Student: The target is methylated-DNA--protein-cysteine methyltransferase, a DNA repair protein, from Actinomycetes. The binder is a nanobody.

Target sequence: MAVGASGTRVHKRVSEDSFSHPCNAVVSFPVGPLTLVRTGDALTGVYFENHAPAPLPARLGEPSTEGFDRIVSELTEYFAGARTSFTVPLLLVGTEFQVCVWNALRAIPYGETRTYTELAAAAGRPGSVRAAAAANARNPLSIVVPCHRVIGMNGSLTGFAGGVDVKKRLLDLERTRSPEGIALQHKS

Starting nanobody: QVQLQESGGGLVQPGGSLRLSCAASGSTFRIILSGWYRQTPGNQRELVATIPSNGRKFYADSLKGRFTISRENAENTVYLQMNSLKPEDTAIYYCKYLVKDDSGKFHQYWGQGTQVTVSS

In silico complex, binder last:
């Protein structure tokens, strides 16, 4: 079982009483605007401005100004190079294999990387490399579930929903622990 | 708009202490997260500490135990108490606030920086 100490929920939620309609907010970060999605108290989406593939509109729900303070704070600390793991409640919805892959991603330590072959093995299906890569690419919770930490055998950065530039910036941040906001301050 | 006023920097001998402060003022806003960063010439700005409006303080690993971040509830002011200062702590220190305005939008503000110099 890969459930964290707090705030983590997976596809097999036991309560049907949870808020069923998603809400979203778009918030600017050093990598550009992120669309943050919550369903009830749980984070259910983190999407880049040009996320590929784009999330279906039903997954985004209605715009909201409430319920995002905690994830915005944690992302702010992450981009500052200080936060190495997230504590916000998550809800992961997908096939059984997708959830296995996404939980295997959550086990990759900050500042480390794995290959797609290693990801497939960690998800319990060694040799299913293409299927693990497809599940990685469909990760609904970018950054918080760290799909950017999976790279090709030769170090290639292909297959990232936010694009190669964003993936490189996330990996560089984790390697150096350098805040992305320094340049913006000198312009104020 | 939010305006940040930093103070408390200066020259100090090794082993000494300083307390930095950063007060936030301006139009209606709610503080979500406050923090301190520092920068030496030729290097990237590094986090020192953060304090959310609710939740746990965070400290950079290398500075844990010597520096303490705190907040005054009534004055929108964050502090950094720096003890046992070393020459390598010499830097420009910047405060940073994450706020939410009354329309629900998030904004980030940096202070102008205050110099801390620890004589060798």
């Amino acid at each position: 079982m890969a459930v964290g100490a707090s705030g983590t929920r997976v596809h097999k939620r036991v309560s049907e009483d949870s808020f069923s309609h998603p809400c979203n907010a778009v918030v600017s970060f050093p990598v550009g605007p992120l669309t943050l999605v919550r369903t009830g108290d749980a984070l259910t989406g983190v999407y880049f401005e040009n996320h590929a593939p784009a999330p279906l509109p039903a997954r985004l729900g209605e715009p909201s100004t409430e319920g995002f303070d905690r994830i915005v704070s944690e992302l702010t600390e992450y981009f500052a190079g200080a936060r190495t793991s997230f504590t916000v409640p998550l809800l992961l919805v997908g096939t059984e294999f997708q959830v296995c892959v996404w939980n295997a991603l959550r086990a990759i330590p900050y500042g480390e990387t794995r290959t797609y072959t290693e990801l497939a093995a960690a998800a319990g299906r060694p040799g299913s490399v293409r299927a693990a890569a497809a599940a990685n690419a469909r990760n609904p919770l970018s950054i918080v579930v760290p799909c950017h930490r999976v790279i090709g055998m030769n170090g290639s950065l292909t297959g990232f929903a936010g694009g190669v530039d964003v993936k490189k910036r996330l990996l560089d941040l984790e390697r150096t622990r350098s805040p992305e906001g320094i340049a913006l301050q000198h312009k104020s | 708009q939010v305006q940040l006023q930093e103070s408390g920097g200066g020259l100090v001998q090794p082993g000494g202490s300083l307390r930095l402060s950063c007060a936030a003022s301006g139009s209606t806003f709610r503080i979500i997260l406050s923090g301190w960063y520092r920068q030496t010439p030729g290097n990237q700005r590094e986090l020192v500490a953060t304090i959310p409006s609710n939740g746990r303080k965070f400290y950079a690993d290398s500075l844990k135990g010597r520096f303490t971040i705190s907040r005054e509830n009534a004055e929108n002011t964050v502090y950094l108490q720096m003890n046992s200062l070393k020459p390598e702590d010499t830097a420009i220190y910047y405060c940073k606030y994450l706020v939410k305005d009354d329309s629900g939008k998030f904004h980030q503000y940096w202070g102008q920086g205050t110099q801390v110099t620890v004589s060798s």

Where is the binding site?

Tutor: It centres on a target helix carrying Asp69, Val72, Ser73, Thr76, Glu77 and Ala80, with Val27, Thr65, Glu66 and Ala82 around it. Numbering runs sequentially along each chain, not by an antibody scheme. Every structure and change in binding here comes from prediction, not measurement.

Student: The starting nanobody is our reference, the best design so far, on which each round builds. Is I32Y+F58M an improvement or a regression?

Tutor: A large predicted regression. In the reference, Ile32 in CDR1 rests against target Asp69, and Phe58 in CDR2 against target Ala82. The variant has no reliable placement, so its contacts are unknown and neither replacement can be singled out.

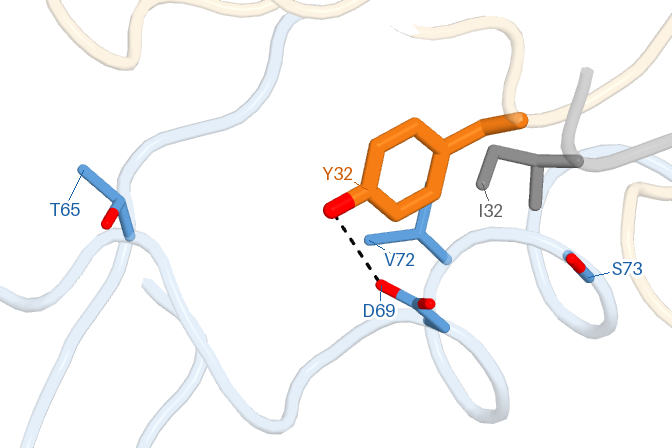
I32Y, with the old side chain in gray, the new one in orange, and target Thr65, Asp69, Val72 and Ser73 in blue. Throughout, dashed lines are the polar contacts of just the one model drawn; a bond that most other predictions lack is treated as absent in the text.

Student: Good or bad for binding: I32A+F106W?

Tutor: Very bad, as modelled. Phe106 in CDR3 lies against target Val27, Asp69 and Val72. Tryptophan may crowd that patch, while alanine at binder position 32 may fall short of target Asp69, but no dependable complex emerges to settle it.

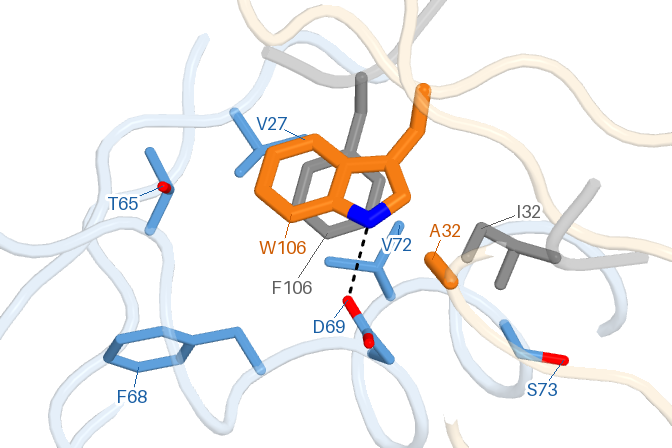
I32A+F106W beside target Val27, Thr65, Phe68, Asp69, Val72 and Ser73.

Student: Would you estimate that K100V strengthens, weakens or preserves binding?

Tutor: Weakens, by this estimate. Lys100 in CDR3 forms salt bridges with target Glu66 and Asp69 and a hydrogen bond to the target's Thr65 backbone. Valine merely leans on Thr65. The binder shifts, gaining hydrogen bonds elsewhere but losing some packing and bringing its Arg56 near the target's similarly charged Arg70. The acidic patch probably favors lysine's positive charge.

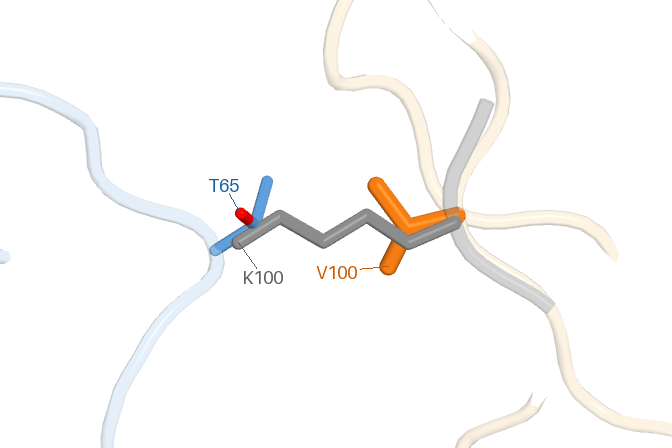
K100V near target Thr65, with the old binder overlaid on the new pose.

Student: Verdict on I32G+F106L?

Tutor: Strongly detrimental in the prediction, with no trustworthy binding geometry. Glycine removes the side chain that meets target Asp69, and leucine takes away the flat ring against target Val27 and Val72. Either loss could matter.

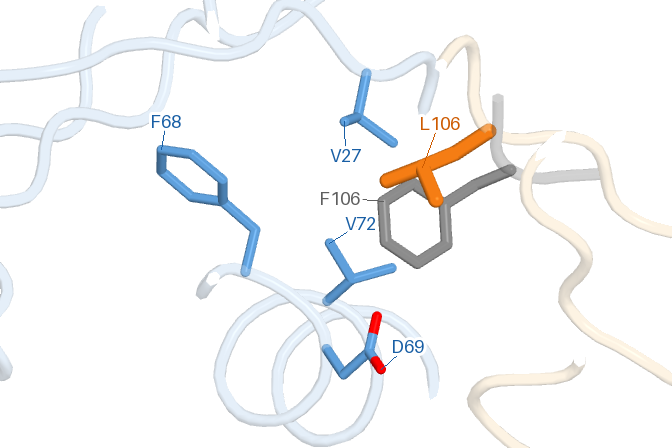
F106L beside target Val27, Phe68, Asp69 and Val72.

Student: What does L33Y+F106Q do to affinity?

Tutor: It sharply reduces predicted affinity. Leu33 in CDR1 sits against target Thr76 and Glu77, where tyrosine may be too bulky, and glutamine would bring a polar amide to the target's two valines. Both are inferences, since the variant's position is uncertain.

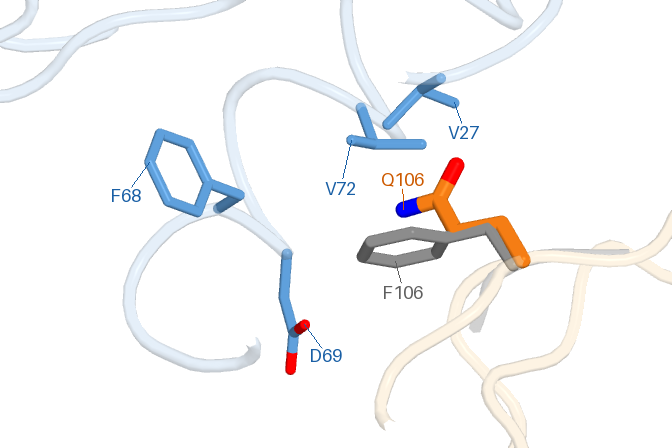
F106Q overlaid on the reference pose, with target Val27, Phe68, Asp69 and Val72.

Student: I only have budget for variants that improve binding. Does R30K+F106I qualify?

Tutor: It doesn't; computed binding goes far down, and no clear arrangement emerges. Arg30 in CDR1 makes a salt bridge with target Asp69. Lysine keeps the charge with less reach, while isoleucine keeps binder position 106 hydrophobic without a ring. Their effects can't be separated.

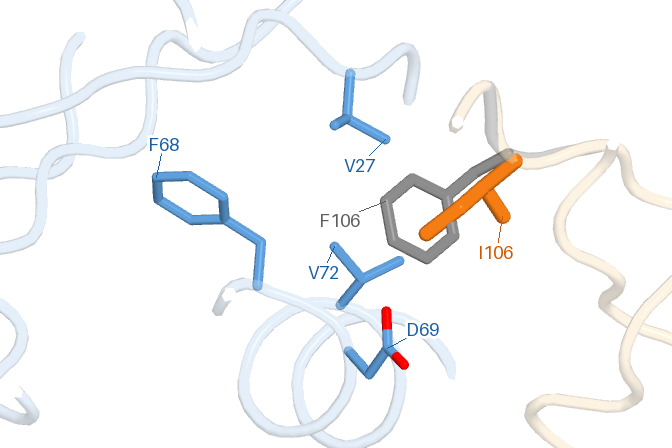
F106I superimposed on the reference pose, near target Val27, Phe68, Asp69 and Val72.

Student: Is I32E alone an improvement or a regression?

Tutor: A severe regression, by prediction. Binder Ile32 touches target Asp69, so glutamate would put one negative charge beside another. Repulsion is a plausible cause, though there is no credible complex to show it.

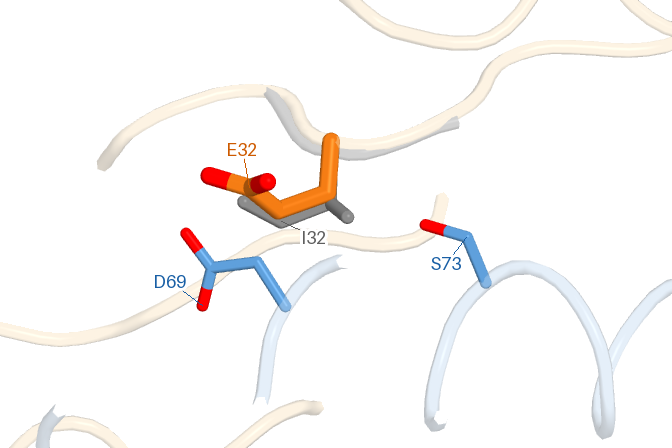
I32E laid onto the reference pose, beside target Asp69 and Ser73.

Student: Is G104L good or bad for binding?

Tutor: Bad, as computed. Gly104 in CDR3 only grazes target Thr65. Leucine's backbone hydrogen-bonds to that residue and it packs against target Glu66, while binder Lys100 gains packing on Thr65. Those gains don't explain the decline. The binder also shifts, and perhaps the loop needs glycine's flexibility.

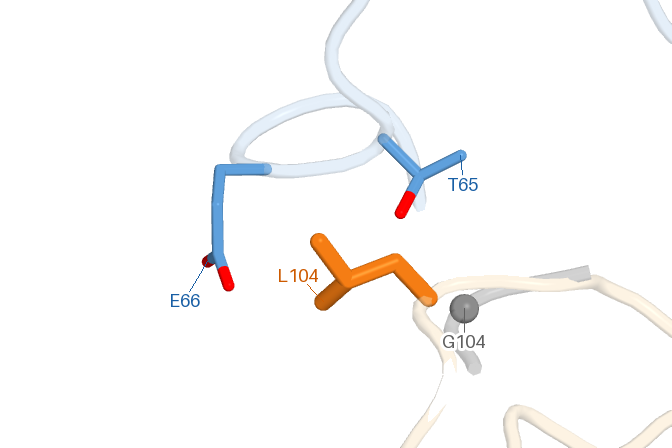
G104L beside target Thr65 and Glu66.

Student: What is your best estimate for L98I+K100D: stronger, weaker or preserved binding?

Tutor: Much weaker, by this estimate, and the variant can't be placed with confidence. Leu98 in CDR3 contacts target Val72, and isoleucine branches differently. Aspartate reverses the binder's charge facing target Glu66 and Asp69, which should be unfavorable, although this pair doesn't isolate it.

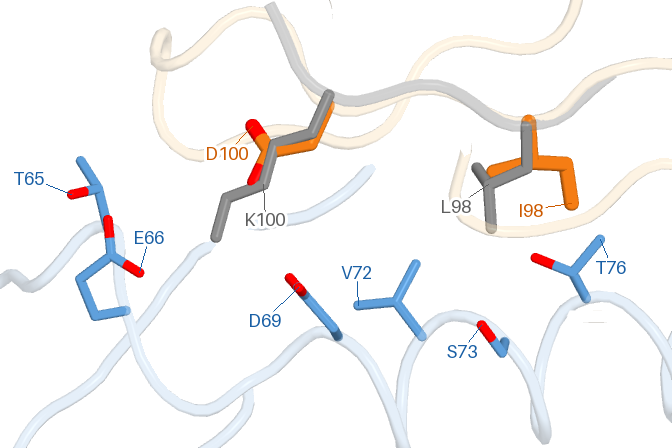
L98I+K100D overlaid on the reference pose, with target Thr65, Glu66, Asp69, Val72, Ser73 and Thr76.

Student: Your verdict on F58L+F106V?

Tutor: Predicted to be highly detrimental. The binder gives up two aromatic rings, one at target Ala82 and one at target Val27, Asp69 and Val72. Smaller side chains might leave gaps, but no settled structure shows where.

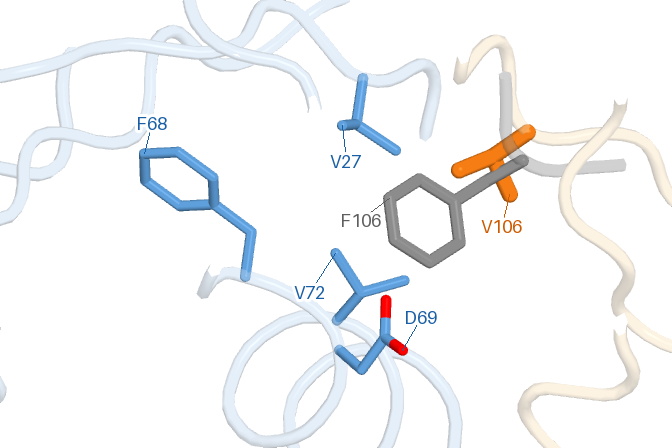
F106V beside target Val27, Phe68, Asp69 and Val72.

Student: What does F106V by itself do to affinity?

Tutor: It greatly reduces modelled affinity, again leaving the placement unresolved. This replacement suffices for a large loss, so the previous round says little about F58L. Valine is probably too short to cover target Val27 and Val72 as the ring does.

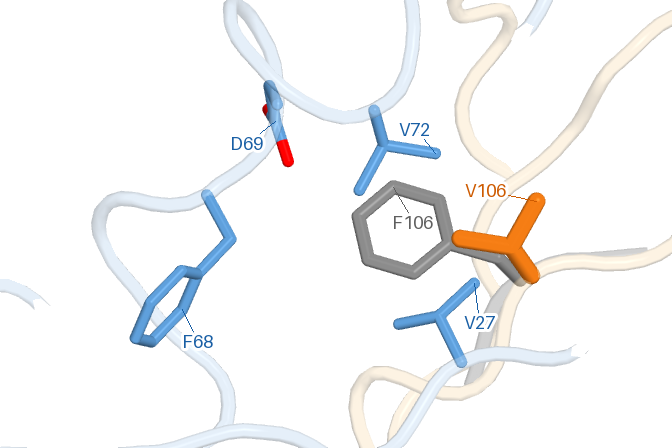
F106V laid onto the reference pose, near target Val27, Phe68, Asp69 and Val72.

Student: Does L98G+G104L qualify for my budget?

Tutor: It doesn't; expected binding falls steeply, with no convincing complex. Glycine strips away the binder side chain touching target Val72 and may loosen CDR3. G104L is already unfavorable alone, and L98G appears to add to the damage.

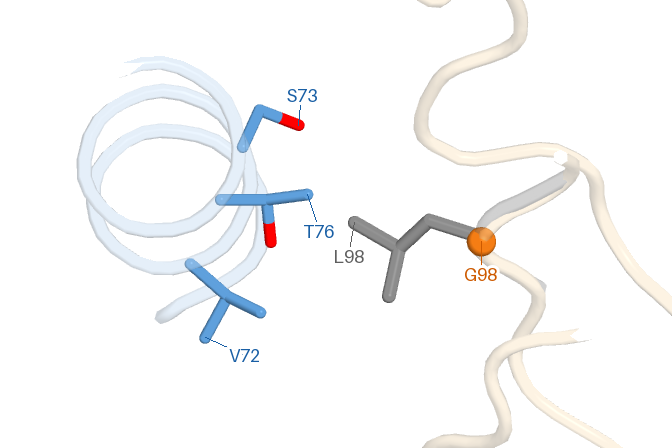
L98G superimposed on the reference pose, with target Val72, Ser73 and Thr76.

Student: Is I32V an improvement or a regression over the reference?

Tutor: A large predicted improvement, and it becomes the new reference. Valine is branched like isoleucine but one carbon smaller, and it still rests on target Asp69. The binder shifts, its Leu33 losing contact with target Glu77 and its Leu98 with target Val72. These contacts don't account for the gain; possibly the smaller side chain lets the binder settle more comfortably.

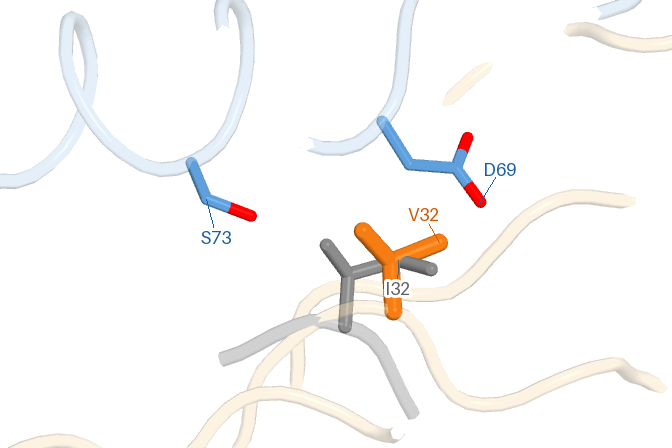
I32V beside target Asp69 and Ser73.

Student: With I32V carried forward, good or bad: R56L?

Tutor: Bad for predicted binding. Neither arginine nor leucine at this CDR2 position holds a steady target contact, and framework Gln44 gains packing against target Glu180, so the contacts offer no explanation. Losing a positive charge near an acidic surface might contribute.

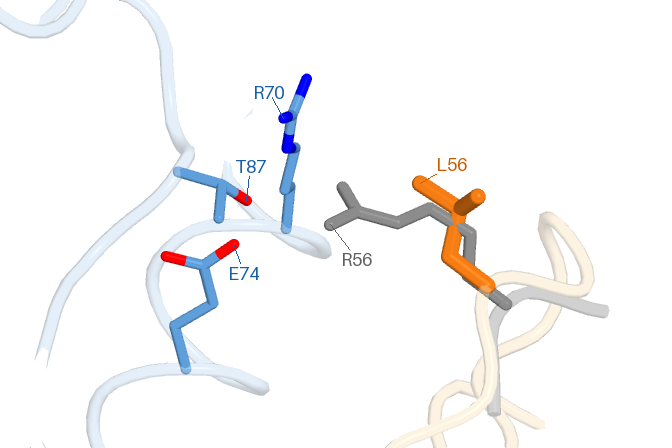
R56L with target Arg70, Glu74 and Thr87.

Student: Do you expect F106N to strengthen, weaken or preserve binding?

Tutor: Weaken it greatly, by this estimate. In the current reference, binder Phe106 covers target Val27 and Val72. Small, polar asparagine seems a poor partner for those hydrophobic side chains, though the variant's geometry is too uncertain to inspect.

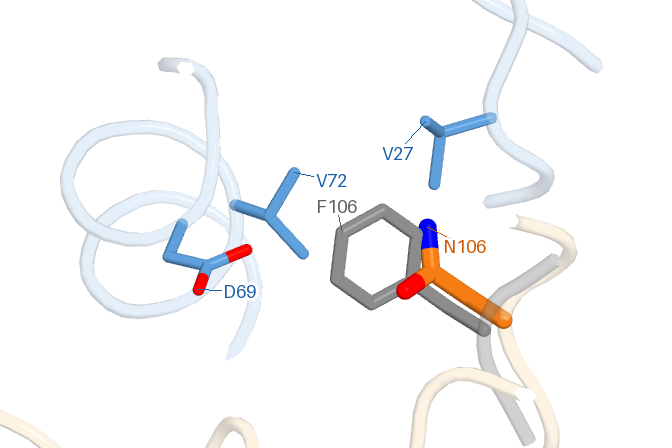
F106N overlaid on the reference pose, beside target Val27, Asp69 and Val72.

Student: Verdict on K96A+F106Y?

Tutor: Beneficial in the prediction, and both replacements join the reference. Binder Tyr106 keeps the ring against target Val27 and Val72 and adds a hydrogen bond to target Asp69. Lys96 in CDR3 only brushes target Thr76, and alanine makes no lasting contact. A ring with a hydroxyl plausibly suits a hydrophobic patch with an acidic edge, but neither replacement is tested alone.

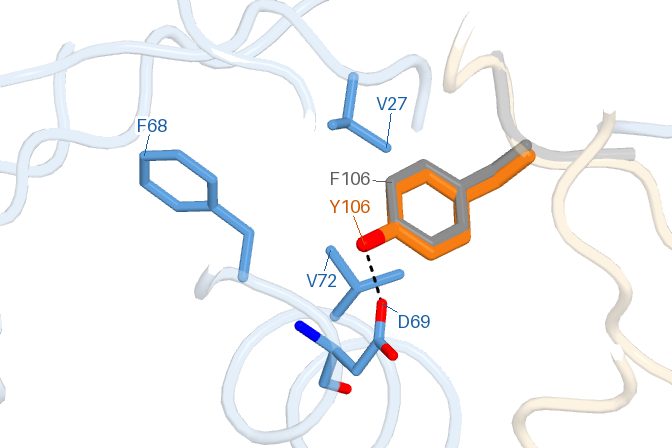
F106Y beside target Val27, Phe68, Asp69 and Val72.

Student: What does adding I31L+F58L do to affinity?

Tutor: It raises computed affinity, so both are kept. Binder Leu58 lies against target Glu77, Ala82 and Arg83, just as Phe58 does in the reference. Position 31 in CDR1 has no steady target contact before or after, and binder Gln44 gains packing on target Glu180. A subtle change in fit or loop shape is possible, but the credit can't be divided.

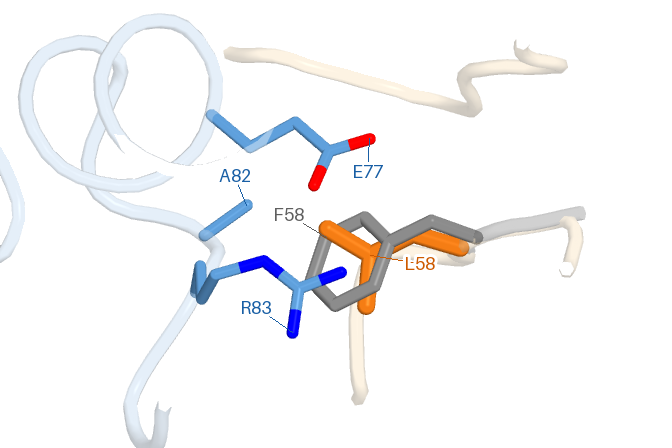
F58L beside target Glu77, Ala82 and Arg83.

Student: On the same budget, does L33V+S103D qualify?

Tutor: It doesn't; predicted binding drops a long way. Binder Val33 keeps leucine's contacts with target Ser73 and Thr76 and adds Glu77. Position 103 in CDR3 skims target Thr65 either way. The binder's Val32 and Leu98 gain packing on the helix, while its Tyr106 loses packing on target Asp69. The contacts don't readily explain so large a fall, though added negative charge near an acidic patch may play a part.

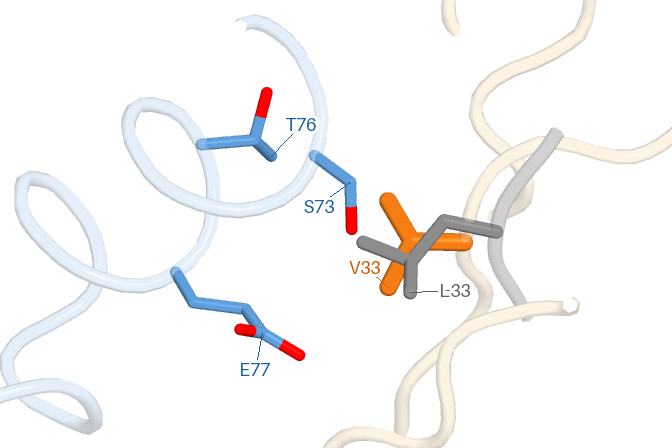
L33V beside target Ser73, Thr76 and Glu77.

Student: Which design is best overall?

Tutor: The one carrying I31L+I32V+F58L+K96A+F106Y. It is predicted to bind far better than the start, and its interface is modelled with confidence.

Final nanobody: QVQLQESGGGLVQPGGSLRLSCAASGSTFRLVLSGWYRQTPGNQRELVATIPSNGRKLYADSLKGRFTISRENAENTVYLQMNSLKPEDTAIYYCAYLVKDDSGKYHQYWGQGTQVTVSS

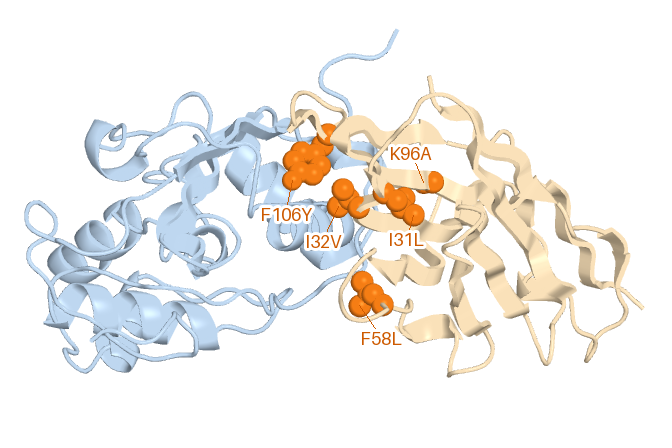
The whole final complex, with the target in pale blue, the binder in pale orange, and side chains that differ from the start as orange spheres.

Student: What does this target want from a binder?

Tutor: The predictions favor positive charge facing its acidic patch. In the final design, binder Lys100 pairs with target Glu66 and Asp69 and hydrogen-bonds to the Thr65 backbone, while binder Arg30 pairs with target Glu66. They also favor a six-membered aromatic ring at binder position 106 over target Val27 and Val72, with tyrosine adding hydrogen bonds to target Asp69.

Along the helix, they favor modest hydrophobic side chains: binder Val32 on target Asp69, binder Leu33 on target Ser73 and Thr76, and binder Leu58 on target Glu77, Ala82 and Arg83. Of these, only valine's benefit is isolated. The binder's Thr50 hydrogen-bonds to target Glu77, its Asp61 pairs with target Arg177, and its Leu47 and Gln44 add packing, though no round varies them.

The predictions argue against acidic residues facing target Asp69, non-aromatic side chains at binder position 106, and swapping the binder's Lys100, Arg56 or Gly104 for a branched hydrophobic residue. Very small or bulky residues at binder position 32, and tryptophan at 106, also look risky, though that evidence comes only from paired replacements.